Designing a minibinder for a DUF3862 domain-containing protein from Brevibacillus brevis

Target sequence: MSTPATSAPEATTPAATEKATITKSEFEQIENGMSFEEVKKIVGGEGELLAEVRKAGEEGHTIVYMYEGEGTIGANANFSFRGGILQVKSQIGLQ

Starting binder, 70 residues: QFEINIEIDIAFSLKEGLEDFKKQFKKINKVVIDLLEKNAGDEEAAKKYEEKIEKRLKKYEKEFNEYLNQ

Computed backbone of the complex, before any changes:
């Protein structure tokens, strides 16, 4: 019954070998109000954690993740979460 | 009460050039720096974030210049 999606250690799922870049279409599917897990599911991989304030579960917990993107040179997307909820989404150069 | 809802969606093409890319990239990240500094209340996290972003910008600048030398 266990699926690759349950606890998927990086060695056991094809997702670990999928692209870690974000497309314009994926960016458009992401909406403020989503959880970090929902964003990861849409992109199909983890971005880079660039900042974390406080710990998960604490009031005011804030994380910032960045994904390299498909598109122009320097294409990327940036996502800020507070209390586990996406509040800032931004992109430049995605296609 | 302290809900933030910001979307920044910048169409960019290589015709705009490196200077425009840098301007827009810094503009995006000023929003995030302010969020870390003022909303999250952590000046050190904001400073470290800014350092990572500057490093990332240098990488993109190098890639842009390498493209122009083709």
């Amino acid at each position: 019954m266990s699926t690759p999606a349950t606890s998927a250690p990086e060695a056991t799922t094809p997702a670990a070998t999928e692209k870690a870049t974000i497309t314009k279409s994926e960016f458009e599917q992401i909406e403020n109000g989503m959880s970090f897990e929902e964003v990861k599911k849409i992109v199909g991989g983890e971005g880079e954690l660039l900042a974390e304030v406080r710990k998960a579960g604490e009031e005011g917990h804030t994380i910032v993740y960045m994904y390299e993107g498909e598109g122009t040179i320097g294409a990327n997307a940036n996502f800020s979460f507070r209390g586990g909820i996406l509040q800032v989404k931004s992109q430049i150069g995605l296609q | 009460q302290f809900e933030i809802n910001i979307e920044i969606d910048i169409a960019f093409s290589l015709k705009e050039g490196l200077e425009d890319f840098k301007k827009q990239f810094k503009k995006i990240n000023k929003v995030v720096i302010d969020l870390l500094e003022k909303n999250a209340g952590d000046e050190e996290a904001a400073k470290k974030y800014e350092e990572k972003i500057e490093k990332r910008l240098k990488k993109y600048e190098k890639e842009f210049n390498e493209y122009l030398n083709q």

The site is a face of the target's β-sheet, together with its edge and nearby loops. A short binder strand pairs with the target's edge at Gln87 to Gly93. Two binder helices lie across the sheet, covering nonpolar target residues such as Leu50, Val64, Met66 and Ile92 and reaching the acidic Glu48 and Glu68. Every structure and binding effect described here is a computational prediction, not a measurement.

1. Here F21Y+Y49F is predicted to keep binding about steady. The pair adds a hydroxyl to the binder's first helix and removes one from its second. Tyr21 still rests against target Gly74 and Ile92, and adds hydrogen bonds to Asn76 and the Gly74 backbone. Phe49 stays on target Leu50, Ala51 and Val64 but loses the hydrogen bond to Asn78. Gain and loss may cancel, and the starting design is kept.

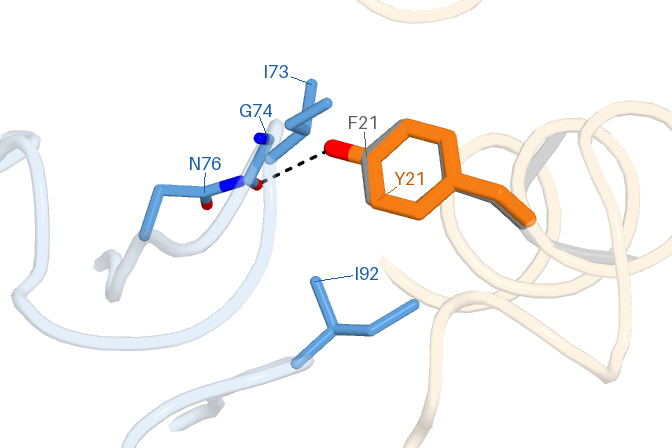
F21Y, with the old side chain in gray, the new one in orange, and target Ile73, Gly74, Asn76 and Ile92 in blue. Throughout, dashed lines are the polar contacts of just the one model drawn; the text follows the consensus of the predictions, so the two can differ.

2. As long as N5P+L35Y is included, the binder is expected to underperform the best design so far. In the loop before the strand, Pro5 touches target Asn32 but cannot donate a hydrogen bond. In the first helix, Tyr35 presses against target Thr62, Ser80, Gln87 and Val88, a patch Leu35 hardly reaches. That added contact apparently fails to offset the lost hydrogen bonds from binder Asn5 to target Asn32 and from binder Asn29 to target Asn78.

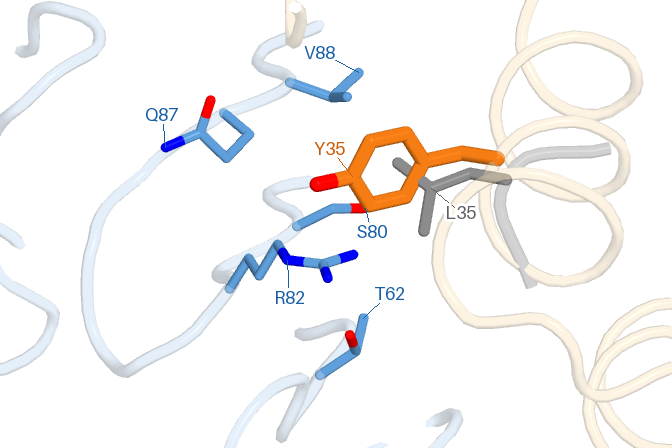
L35Y beside target Thr62, Ser80, Arg82, Gln87 and Val88.

3. With I6Y+F21I applied, predicted binding is reduced. Ile6 holds the binder strand through backbone hydrogen bonds to target Asn32, Gln87 and Lys89, and leans on Val88, whereas the bulkier Tyr6 only grazes this edge. Ile21 loses the ring's contacts with target Gly74 and Ile92. Both strand and helix give up contacts, so either substitution could be responsible.

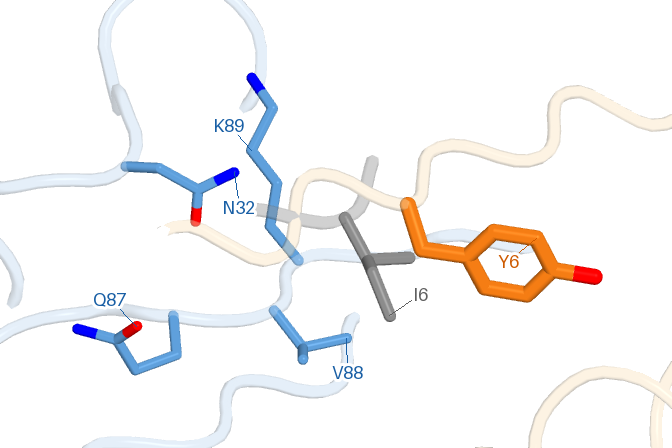
I6Y with target Asn32, Gln87, Val88 and Lys89.

4. For F21M+R56W, the computed call is weaker binding. The flexible Met21 finds no lasting contact with the target. In the second helix, Trp56 lies against target Glu48, Met66 and Glu68 and hydrogen-bonds to Glu48, but a neutral indole cannot reproduce arginine's salt bridges to those glutamates. The missing charge and the missing ring at position 21 are both plausible costs.

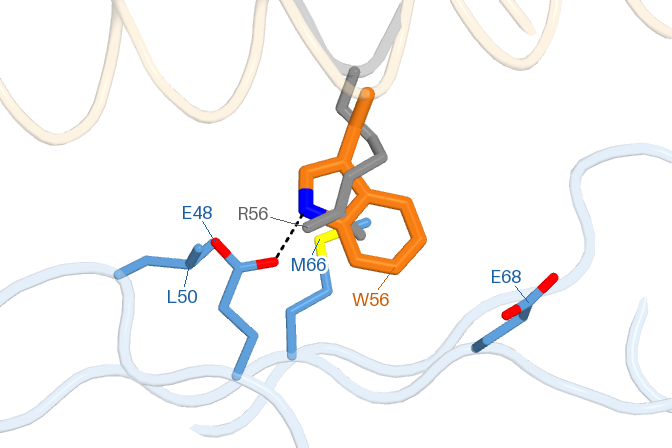
R56W near target Glu48, Leu50, Met66 and Glu68.

5. Per the model, E3Y+Y49E probably impairs recognition of the target severely. The binder cannot be placed reliably, so its new contacts are unknown. Glu3, in the opening loop, has no stable partner to lose, while Tyr49 covers target Leu50, Ala51 and Val64. Putting a carboxylate on that nonpolar patch is the likelier problem, since burying a charge is costly, but the pair does not isolate it.

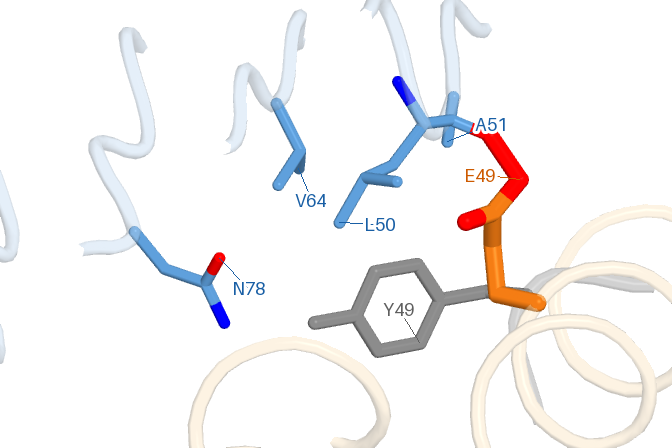
Y49E with target Leu50, Ala51, Val64 and Asn78.

6. Here F21L+R56Q lowers predicted binding. Leu21 reaches target Ile92 but no longer Gly74. Gln56 keeps the contact with target Met66 and hydrogen-bonds to Glu68, yet the salt bridges are gone. Each new side chain does only part of the old one's job, and binder Asn5 also lets go of target Asn32.

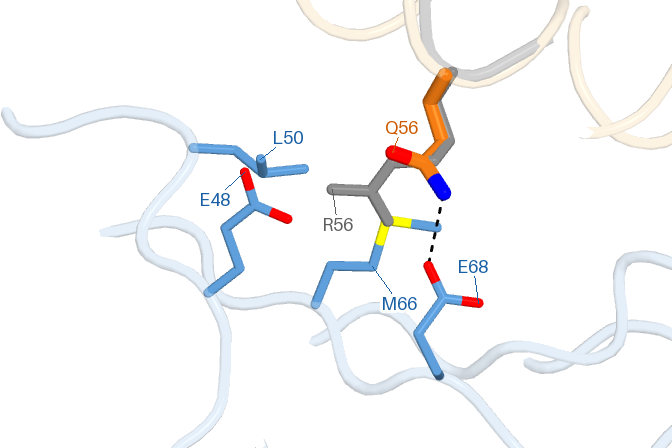
R56Q alongside target Glu48, Leu50, Met66 and Glu68.

7. As long as it carries F2Y+F21I, the binder is expected to fall far behind the best design so far. Near the N-terminus, Tyr2 merely brushes target Gln87, where Phe2 has no lasting contact. Ile21 touches target Gly74 but leaves Ile92, and binder Asn5 and Ile6 lose contacts with target Asn32. A branched side chain seems a poor stand-in for the ring, though the contacts do not explain so large a drop.

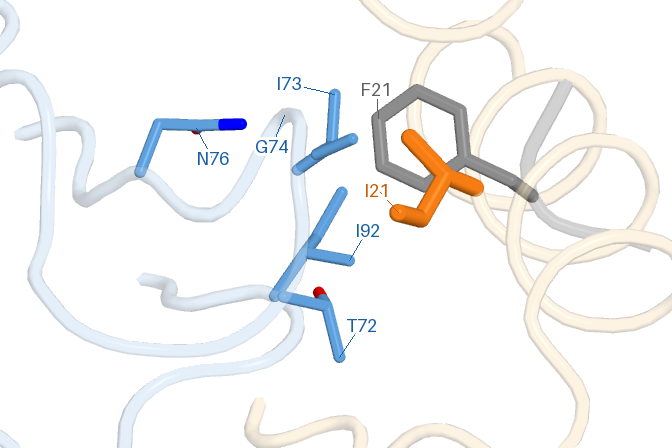
F21I with target Thr72, Ile73, Gly74, Asn76 and Ile92.

8. With L35E+Y49M applied, modelled binding is greatly reduced. Glu35 loses even leucine's light touch on the target. Met49 still covers target Leu50, Ala51 and Val64, without the hydrogen bond to Asn78. The strand also appears to slip out of register: binder Ile4 now pairs with target Lys89, and binder Ile6 with target Gln91. The harm may therefore extend well beyond the substituted helices.

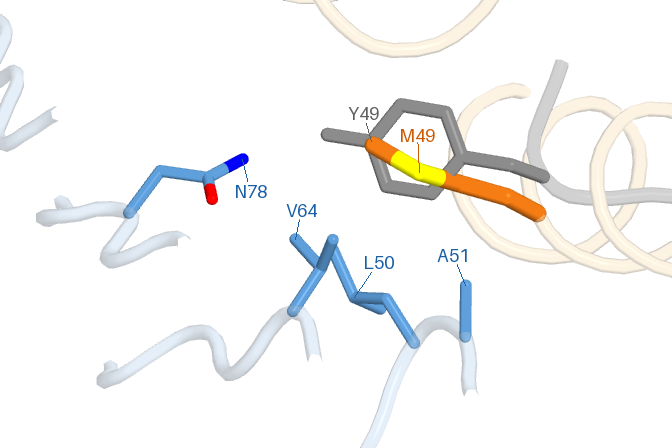
Y49M next to target Leu50, Ala51, Val64 and Asn78.

9. For L36M+K52L, the computed call is much weaker binding. In the starting design, Leu36 in the first helix sits on target Ala51 and Val64, while Lys52 in the second lies along target Leu50 and hydrogen-bonds to its backbone. A leucine side chain cannot make that bond, and methionine may fit less snugly at 36. No dependable structure of the complex emerges, so these reasons remain guesses.

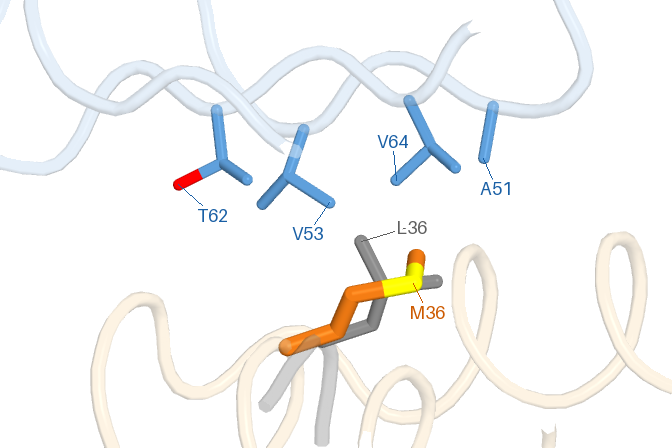
L36M with target Ala51, Val53, Thr62 and Val64.

10. Per the model, D9S+F21H probably impairs recognition of the target. On the strand, Asp9 forms a salt bridge with target Lys24, touches Phe27 and hydrogen-bonds to Gln91. The shorter, neutral Ser9 does none of this. His21 preserves ring contact with target Gly74 and Ile92 and adds a hydrogen bond to the Gly74 backbone. The contacts point toward position 9, although histidine may contribute.

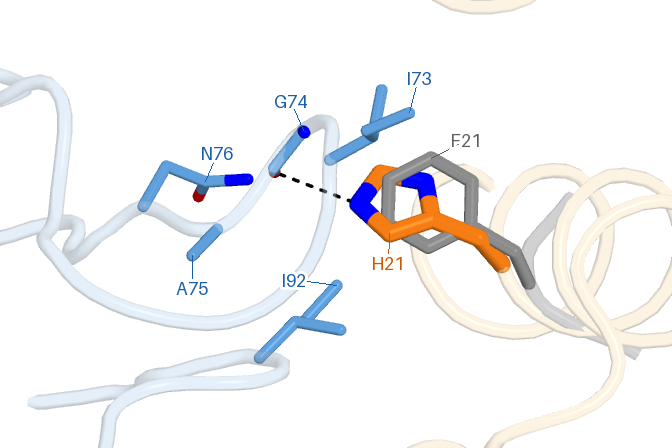
F21H beside target Ile73, Gly74, Ala75, Asn76 and Ile92.

11. Here E7T+F21Y raises predicted binding, and this mutant becomes the best design so far. Thr7 gives up glutamate's salt bridge with target Lys89 but still rests against it and gains a hydrogen bond to Asn32. Threonine is also well suited to β-strands. Tyr21 keeps the ring's packing and again bonds to target Asn76 and the Gly74 backbone, this time with binder Tyr49 intact. Either substitution or both may supply the gain, and both are carried forward.

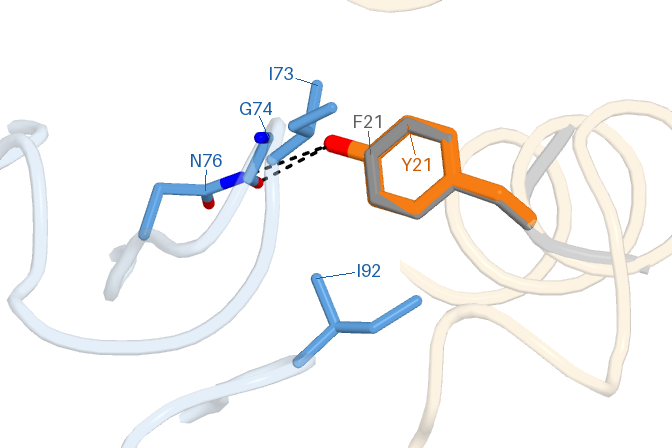
F21Y among target Ile73, Gly74, Asn76 and Ile92.

12. As long as N5P+Q24Y is included, the binder is expected to outbind the best design so far, so both substitutions are kept. Pro5 again touches target Asn32 without a hydrogen bond. In the first helix, Tyr24 takes over glutamine's contact with target Ile92. The contacts reveal little, but a ring may cover that nonpolar residue better, and proline may stiffen the loop. N5P also appears in the weaker mutant 2, so it earns no credit alone.

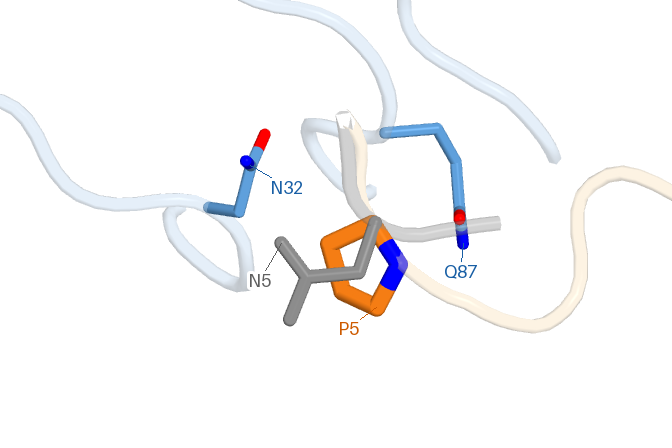
N5P near target Asn32 and Gln87.

13. With F2V+E63L applied to this updated design, predicted binding is reduced. Both positions lie at the rim. Phe2 skims target Gln87, and Val2 has no stable contact. In the second helix, Glu63 lightly touches target Ile73 and Gly74, while Leu63 brushes only Ile73. Such small contact changes do not account for the result.

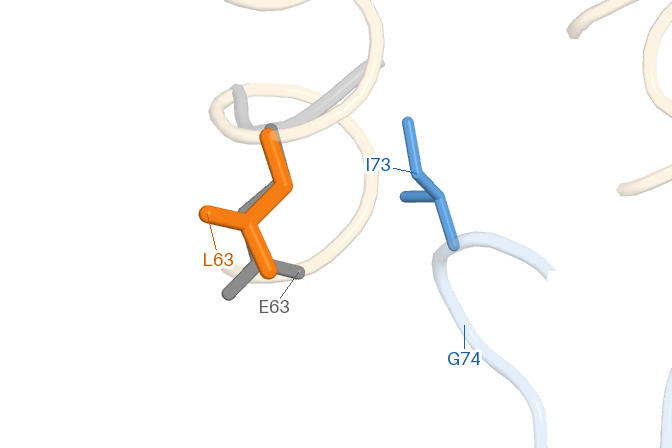
E63L with target Ile73 and Gly74.

14. For F12H+E63L, the computed call is weaker binding. In the loop after the strand, Phe12 spans target Thr72 and Ile92, but the smaller, more polar His12 keeps only Ile92. Binder Leu14 also parts from target Thr72, and binder Tyr24 from target Ile92, suggesting a loosened nonpolar cluster. Leu63 again just grazes target Ile73, and since it appears in the previous mutant too, it may share the blame.

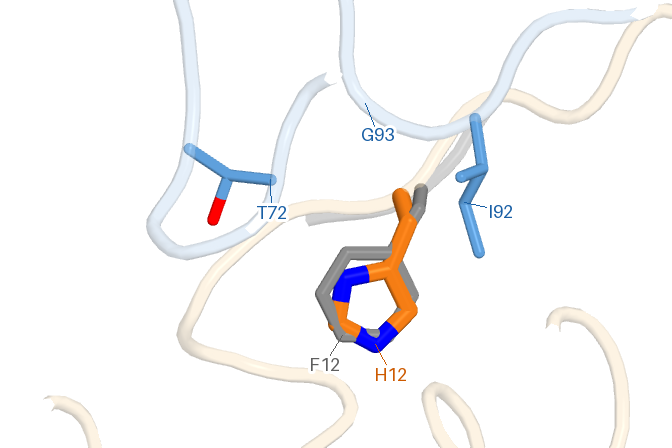
F12H beside target Thr72, Ile92 and Gly93.

15. Per the model, I6F+D9L probably impairs recognition of the target sharply. Phe6 retains the strand's backbone hydrogen bonds and its contact with target Val88. Leu9 still touches target Phe27 but loses the hydrogen bond to Gln91. Together with mutant 10, this suggests that the carboxylate of Asp9 matters, although that lost bond hardly explains the size of the drop.

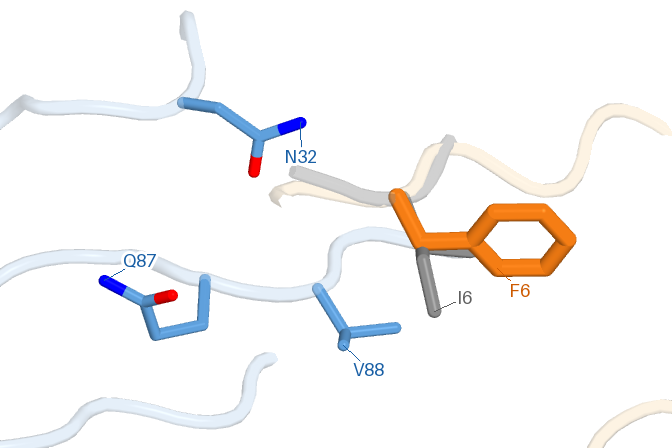
I6F with target Asn32, Gln87 and Val88.

16. Here I8H+I10N lowers predicted binding steeply. Binder Ile8 and Ile10 pair with the backbone of target Lys89, Gln91 and Gly93, with their side chains on Ser90 and Ile92. Neither His8 nor Asn10 holds a lasting contact, and the neighboring Ile6, Thr7 and Asp9 of the binder lose contacts too. Swapping strand-favoring isoleucines for polar residues probably undoes the pairing, even though the backbone atoms are the same.

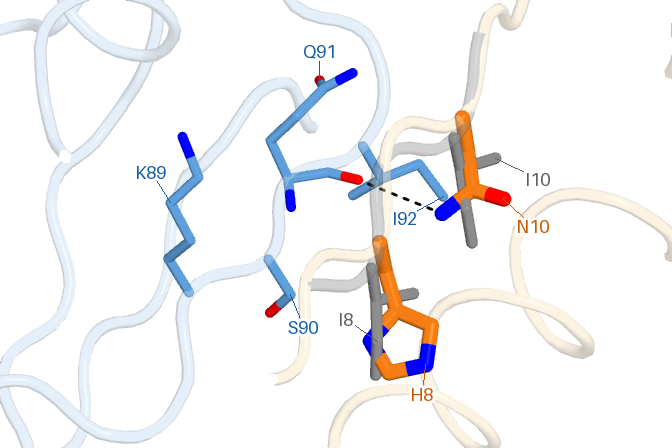
I8H+I10N along target Lys89, Ser90, Gln91 and Ile92.

The best design overall is mutant 12, which carries N5P+E7T+F21Y+Q24Y. It is predicted to bind better than the start, with a confidently modelled interface.

Final sequence: QFEIPITIDIAFSLKEGLEDYKKYFKKINKVVIDLLEKNAGDEEAAKKYEEKIEKRLKKYEKEFNEYLNQ

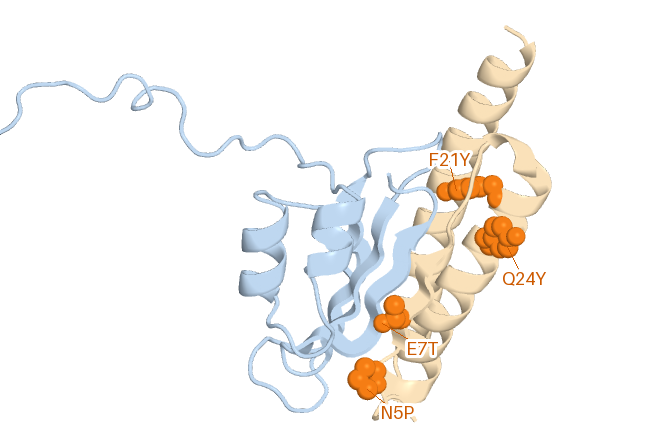
The final complex, with the target in pale blue, the binder in pale orange and the substituted side chains as orange spheres.

The predictions favor a binder that extends the target's sheet. That means β-branched, nonpolar residues at binder positions 6, 8 and 10, with Thr7 bonding to target Asn32 and Asp9 to target Gln91. Around target Ile92 they favor a nonpolar cluster of binder Phe12, Tyr21, Tyr24 and Ile28. Position 21 seems best served by a ring whose hydroxyl reaches target Gly74 and Asn76. Across the sheet, the favored design keeps Leu36 and Tyr49 on target Ala51 and Val64, Lys52 on the backbone of target Leu50, and a positive Arg56 against target Glu48 and Glu68.

The predictions disfavor mutants with aromatic residues at 6, polar residues at 8 and 10, nonaromatic residues at 21 or 49, or no charge at 9 or 56. Because every substitution comes paired with another, these preferences are inferences, best supported where several mutants agree.